The binder covered a surface of a HicB family antitoxin from Leptolyngbyaceae, part of a type II toxin-antitoxin system, where an exposed strand lay beside a helix and acidic side chains surrounded a few hydrophobic ones. All structures and binding outcomes described here were predicted, with no affinity measurements behind them.

Target sequence: MTDTNYLPTSIRLAHRGYEASAVVDPTDGYLQGMVEGLEQDLLSFDGDDIAELAANFKTAVDEYLEDCAERGVEAEKPKISAPA

Starting sequence of the 78-residue binder: SRAYIYSRDYESFLKVLEEVPEKLKDFDGFSIKVEDLKGKRFRAEITAKRKYRKLFIRRLLEILRKERGVSVIIRASR

The predicted pose of the binder on its target:
Amino acid sequence: MTDTNYLPTSIRLAHRGYEASAVVDPTDGYLQGMVEGLEQDLLSFDGDDIAELAANFKTAVDEYLEDCAERGVEAEKPKISAPA
Amino acid sequence: SRAYIYSRDYESFLKVLEEVPEKLKDFDGFSIKVEDLKGKRFRAEITAKRKYRKLFIRRLLEILRKERGVSVIIRASR
């Protein structure tokens, strides 16, 4: 159950201006994803296959943006051009 | 620093609530607030002092690598 055996993948996800990558547990195909380009905030999600991973990614981004709006704070923009 | 841990699975959420205090026990002044959300989602709101920001992220990620069925949003700002 440790995290030491995860391998990189070529998976790229995009939603509402956020992009994410994923790593895989090669023993059973479990996927763990993270939004890229953020320095202060972090969005992480998972799935048992690509379809579930993508759905949870969209939910994580949607909830992040909803929370920022609800709390009156500006959502962090990914460093598409460069880290700030 | 503020984190929201979301889970769609009650058993995974209970494990998160069990592990978070252990990982953050060395922090001065953290708090946890638990909410039941629509759609059978559970949210733990965790707050810690800004000086722990990087360690806060690292320790929460350690939990997430072990627990499946969970998503995390960490906001460094208030």

The binder's fourth strand paired with the target's through backbone hydrogen bonds, joining binder V72, I74 and A76 to target S44, L42 and Q40, respectively. Its first strand faced the target helix. Each round modified the best design so far, called the reference, and was compared with it.

The first round changed Y to P at position 6 and I to M at position 73. In the binder, Y6 had rested against target E63, and I73 against target L43, E63 and Y64. The pair was predicted to weaken binding and was discarded. No reliable bound arrangement emerged. Proline lacks a backbone NH and may have disturbed the first strand, while flexible methionine may have fitted less snugly than isoleucine.

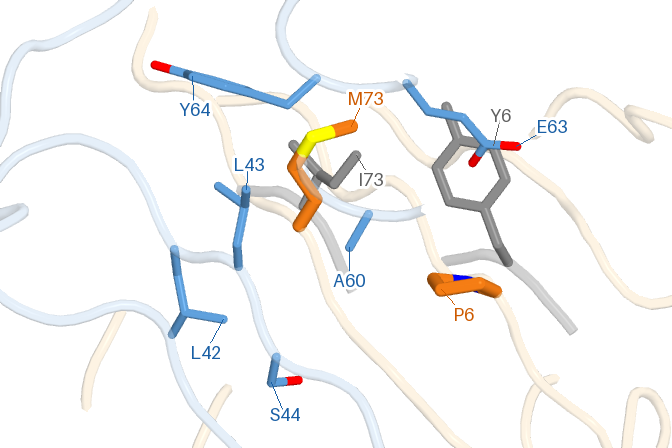
Y to P at position 6 and I to M at position 73 near target L43, E63 and Y64, with old side chains gray, new ones orange and target residues blue. These views use one predicted model apiece and draw its polar contacts as dashes; some don't hold up in repeat predictions, and the text doesn't count them.

Round two combined Y to D at position 6 with S to V at position 71, replacing residues that touched target E63 and F45, respectively. The variant ranked lower, so the reference stood. Its placement was uncertain, though repulsion between the aspartate and target E63 could have contributed.

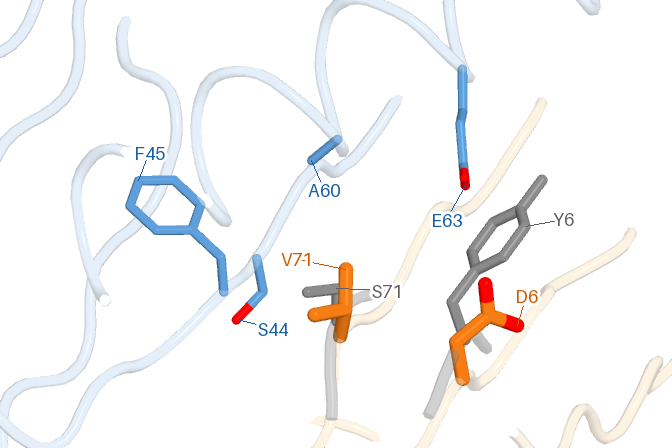
Y to D at position 6 and S to V at position 71, near target F45 and E63.

Round three introduced L to M at position 14 and R to Y at position 75. The leucine had no consistent target contact. The arginine packed against target D41 and Y64 and formed a salt bridge with D67, but lay near the target's positively charged R71. Predicted affinity was higher, and both substitutions were carried forward. Binder Y75 packed against target Y64 and hydrogen bonded to D67, while binder Y4 lost a hydrogen bond to target R71. Tyrosine plausibly kept a polar link while relieving repulsion. Binder M14 made no lasting contact either, but an indirect contribution could not be excluded.

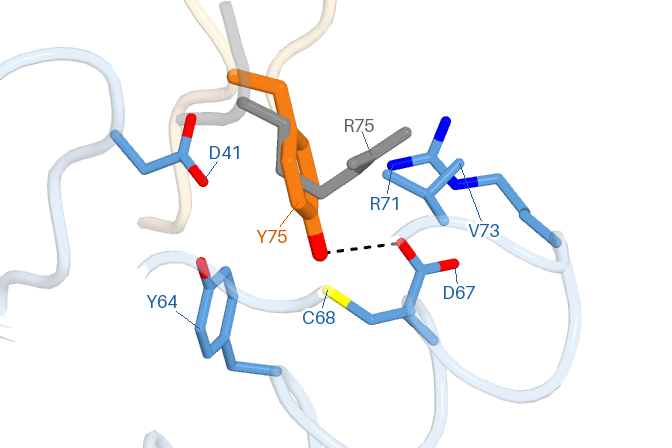
R to Y at position 75, among target D41, Y64, D67 and R71.

In round four, Y to R at position 6 accompanied I to M at position 73, again altering the contacts with target E63 and, at the second site, L43 and Y64. The predicted effect was negative, and neither was kept. Although arginine could in principle pair with target E63, no dependable complex was obtained. Loss of the ring, of the branched side chain, or of both may have mattered.

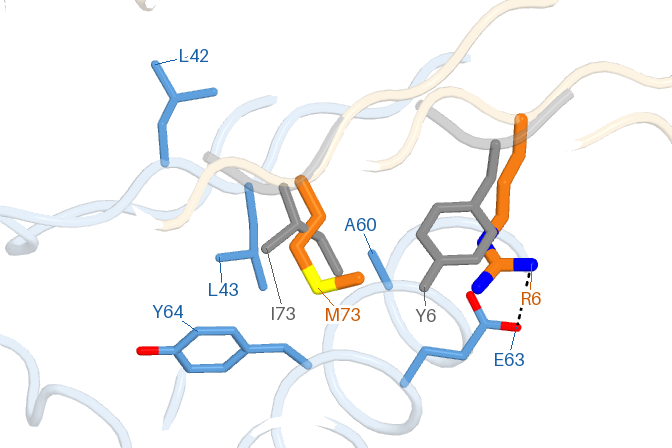
Y to R at position 6 and I to M at position 73, beside target L43, E63 and Y64.

Round five changed R to H at position 68 and S to L at position 71. The loop arginine had formed salt bridges with target D25 and D28 and lain against Y30, while the serine touched target F45. This combination was computed to be strongly unfavorable and was dropped. The binding mode was unresolved. Histidine, shorter and mostly uncharged, would probably replace those salt bridges poorly, and leucine may have been too bulky.

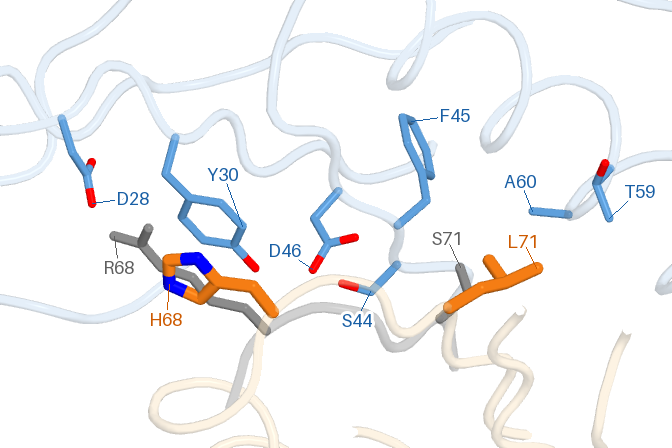
R to H at position 68 and S to L at position 71, with target D28, Y30 and F45.

Round six made a single substitution, I to F at position 74, where isoleucine met target L42 through both backbone and side chain. It ranked lower and was not adopted. Phenylalanine kept both interactions. Binder V72 gained packing on target S44 and binder S77 a hydrogen bond to target Q40, whereas the backbone of binder L64 lost its bond to target Q32. The larger ring may have shifted the binder, but the contacts did not clearly explain the result.

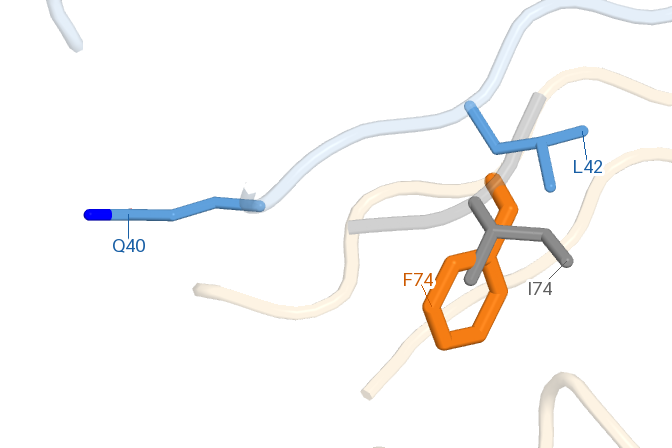
I to F at position 74, next to target Q40 and L42.

Round seven paired R to I at position 2 with R to H at position 68. The former arginine sat against target R71, and the latter engaged target D25, D28 and Y30. Predicted affinity was lower, leaving the reference in place. The variant could not be positioned with confidence. Any relief of repulsion at position 2 was perhaps outweighed by losing the loop's charge.

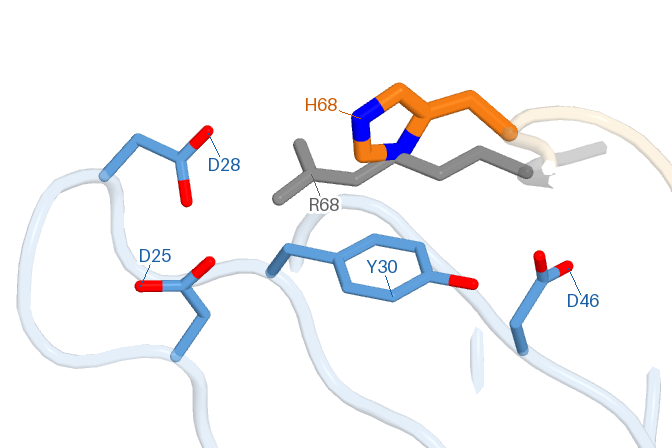
R to H at position 68, overlaid on the reference pose near target D25, D28 and Y30.

Round eight brought Y to W at position 6, which faced target E63, and R to K at position 68, which bridged target D25 and D28. The pair was predicted to weaken binding greatly and was rejected. No trustworthy interface appeared. Lysine preserved the charge but lacked arginine's flat, multiply hydrogen-bonding tip, so shape may have mattered; tryptophan's bulk was another possible cause.

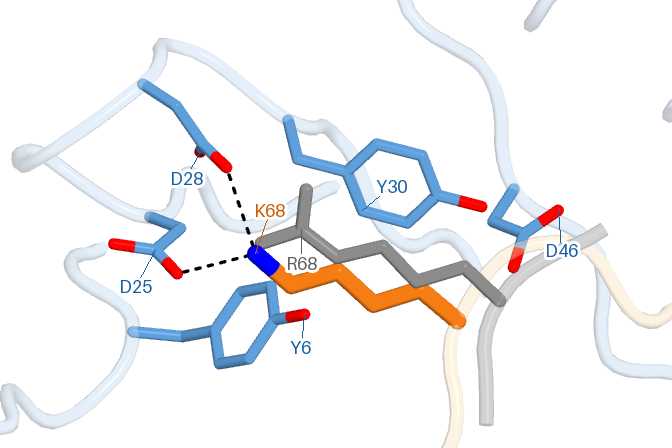
R to K at position 68, near target D25, D28 and Y30.

The substitutions of round nine were K to P at position 66, which had no stable target contact, and Y to R at position 75, which met target Y64 and D67. The design ranked far lower and was set aside. Its orientation on the target remained uncertain. Proline probably disrupted the end of the binder's second helix, and arginine may have restored repulsion with target R71.

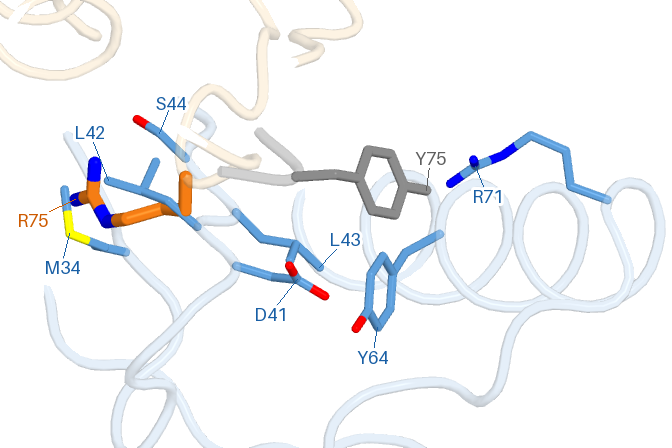
Y to R at position 75, overlaid on the reference pose near target D41, Y64 and R71.

Round ten changed L to S at position 64, whose backbone bonded to target Q32, and R to N at position 68, the partner of target D25, D28 and Y30. The predicted effect was strongly negative, and the reference was retained. The complex was poorly defined. Short, neutral asparagine could not form the salt bridges, and serine may have weakened the helix's packing.

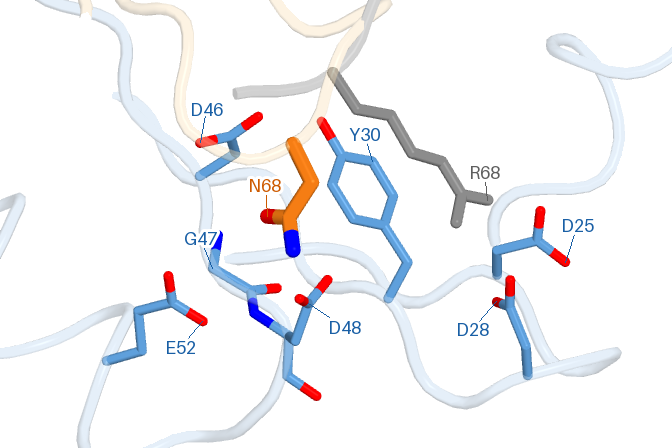
R to N at position 68, overlaid on the reference pose beside target D25, D28 and Y30.

Round eleven combined L to I at position 64 with S to N at position 71, sites that contacted target Q32 and F45, respectively. The pair was predicted to strengthen binding and entered the reference. Binder I64 kept the backbone bond and added packing on target S44. Binder N71 touched target F45 and A60 and hydrogen bonded to the backbone of N56, while the backbone of binder G69 gained a bond to target Y30. The amide seemed to offer reach and polarity that valine and leucine could not combine, although no variant isolated its effect.

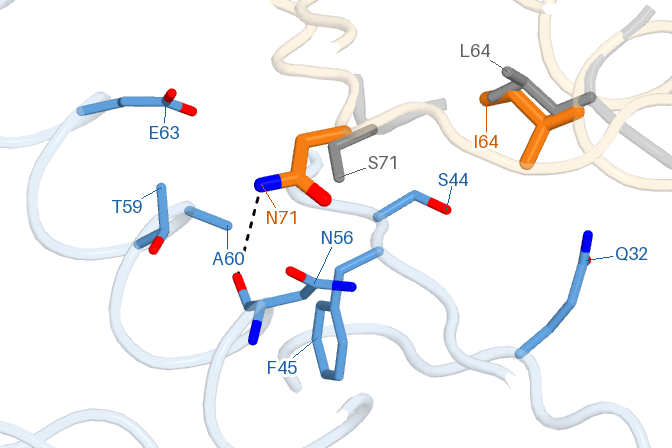
L to I at position 64 and S to N at position 71, among target Q32, S44, F45, N56 and A60.

In round twelve, Y to R at position 75 came with A to L at position 76. The tyrosine now lay against target D41, Y64 and R71 and bonded to D67; the alanine's backbone paired with target Q40. Predicted affinity was much lower, and both were discarded. Arginine formed a salt bridge with target D67 and touched C68, but again approached R71. Leucine packed on target Q40 and bonded through its backbone to D41 instead. Binder I64 lost its contacts with target Q32 and S44, and binder G69 its bond to target Y30, suggesting that repulsion or added bulk had displaced the interface.

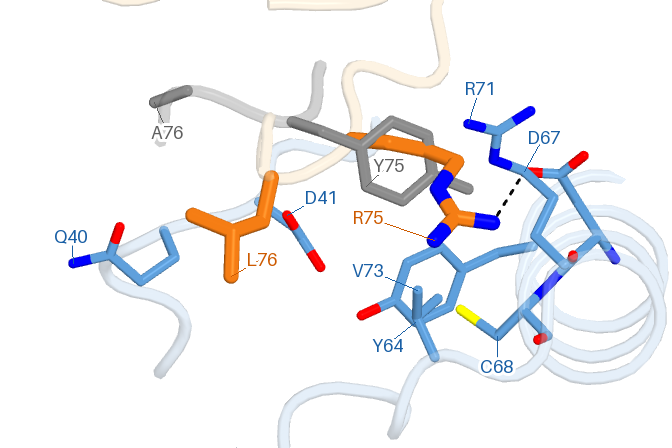
Y to R at position 75 and A to L at position 76, near target Q40, Y64, D67 and R71.

Round thirteen changed K to I at position 66 and E to K at position 67. The old lysine only grazed target M1, and the glutamate target Q32 and D46. The ranking was essentially unchanged, so the reference stayed. The new residues merely brushed target T2 and D46, respectively, although binder Y6 gained a hydrogen bond to target D67. Both sites were probably too peripheral to matter much.

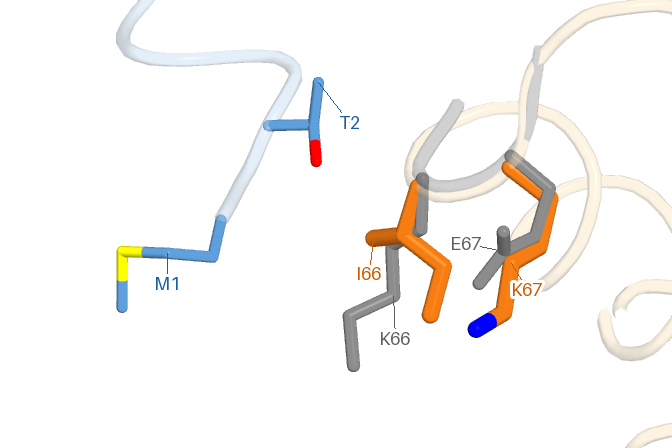
K to I at position 66 and E to K at position 67, with target M1 and T2.

Round fourteen joined Y to R at position 75 with S to N at position 77. The tyrosine had contacted target D41, Y64, D67 and R71, and the serine had hydrogen bonded to target Q40. The variant was computed to be highly unfavorable and went no further. No convincing bound structure resulted, but the outcome fitted the earlier indications against arginine beside target R71.

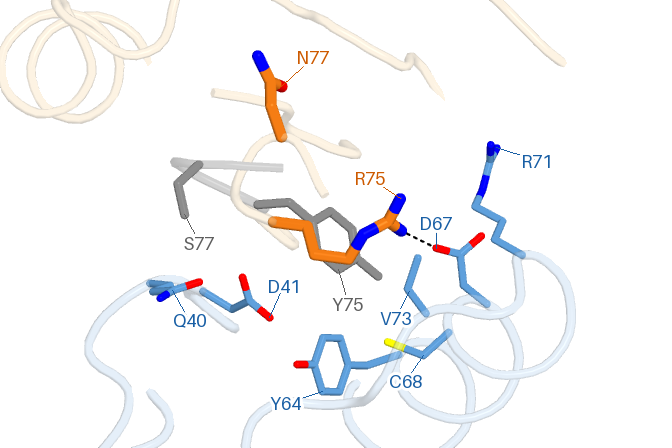
Y to R at position 75 and S to N at position 77, near target Q40, Y64, D67 and R71.

Round fifteen changed only Y to L at position 4, where the ring rested on target D67. The design ranked higher and became the reference. Leucine maintained that packing, and binder R2 gained a salt bridge with target D67. The smaller side chain may have made room for the arginine to reach the acid.

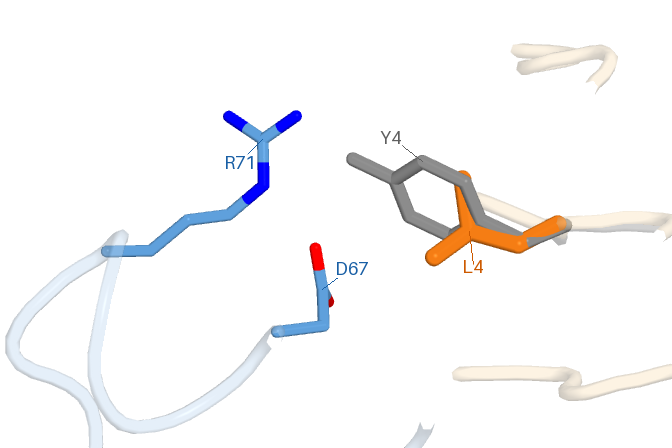
Y to L at position 4, beside target D67 and R71.

Round sixteen tested S to N at position 77 alone; in this reference the serine only skimmed target Q40. The predicted effect was neutral, and the substitution was not kept. Asparagine made similarly slight contact. Binder Y75 gained packing on target R71, while binder E45 lost a salt bridge to it. This tolerance suggested that the arginine had been the main liability in round fourteen.

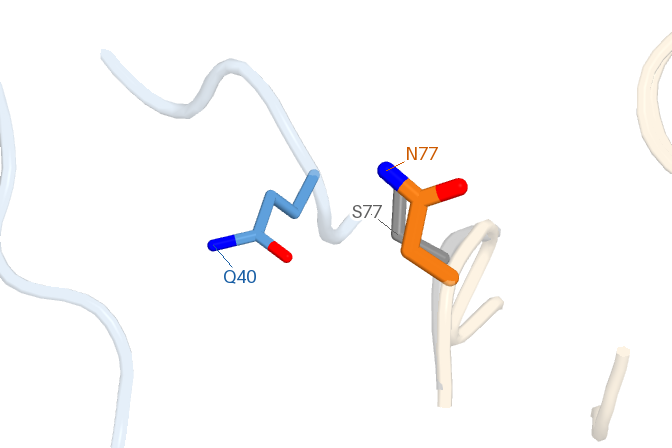
S to N at position 77, next to target Q40.

The best design was that of round fifteen, which ranked far higher than the start and had a confidently predicted interface. It carried Y to L at position 4, L to M at 14, L to I at 64, S to N at 71 and R to Y at 75.

Final sequence: SRALIYSRDYESFMKVLEEVPEKLKDFDGFSIKVEDLKGKRFRAEITAKRKYRKLFIRRLLEIIRKERGVNVIIYASR

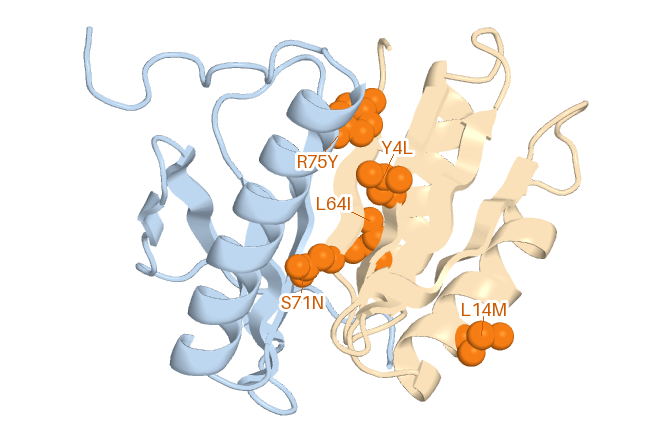
The final complex, with the target pale blue, the binder pale orange and substituted side chains as orange spheres.

Overall, the predictions favored a binder strand paired with target Q40, L42 and S44, with branched hydrophobic side chains at binder positions 73 and 74 against target L43, Y64 and L42. On the binder, they favored a neutral aromatic hydrogen-bond donor at 75 for target Y64 and D67, an amide at 71 near target N56 and E63, isoleucine at 64 against target S44, and leucine at 4, with binder R2 reaching target D67. Arginine at binder position 68, facing target D25, D28 and Y30, and tyrosine at 6, against target E63, appeared worth preserving, although their replacements always came with another substitution. Binder positions 66, 67 and 77 seemed more permissive. The predictions argued against phenylalanine at 74 and, less directly, against proline in the binder's strand or helix and positive charge at 75, where even this acidic target presented an arginine of its own.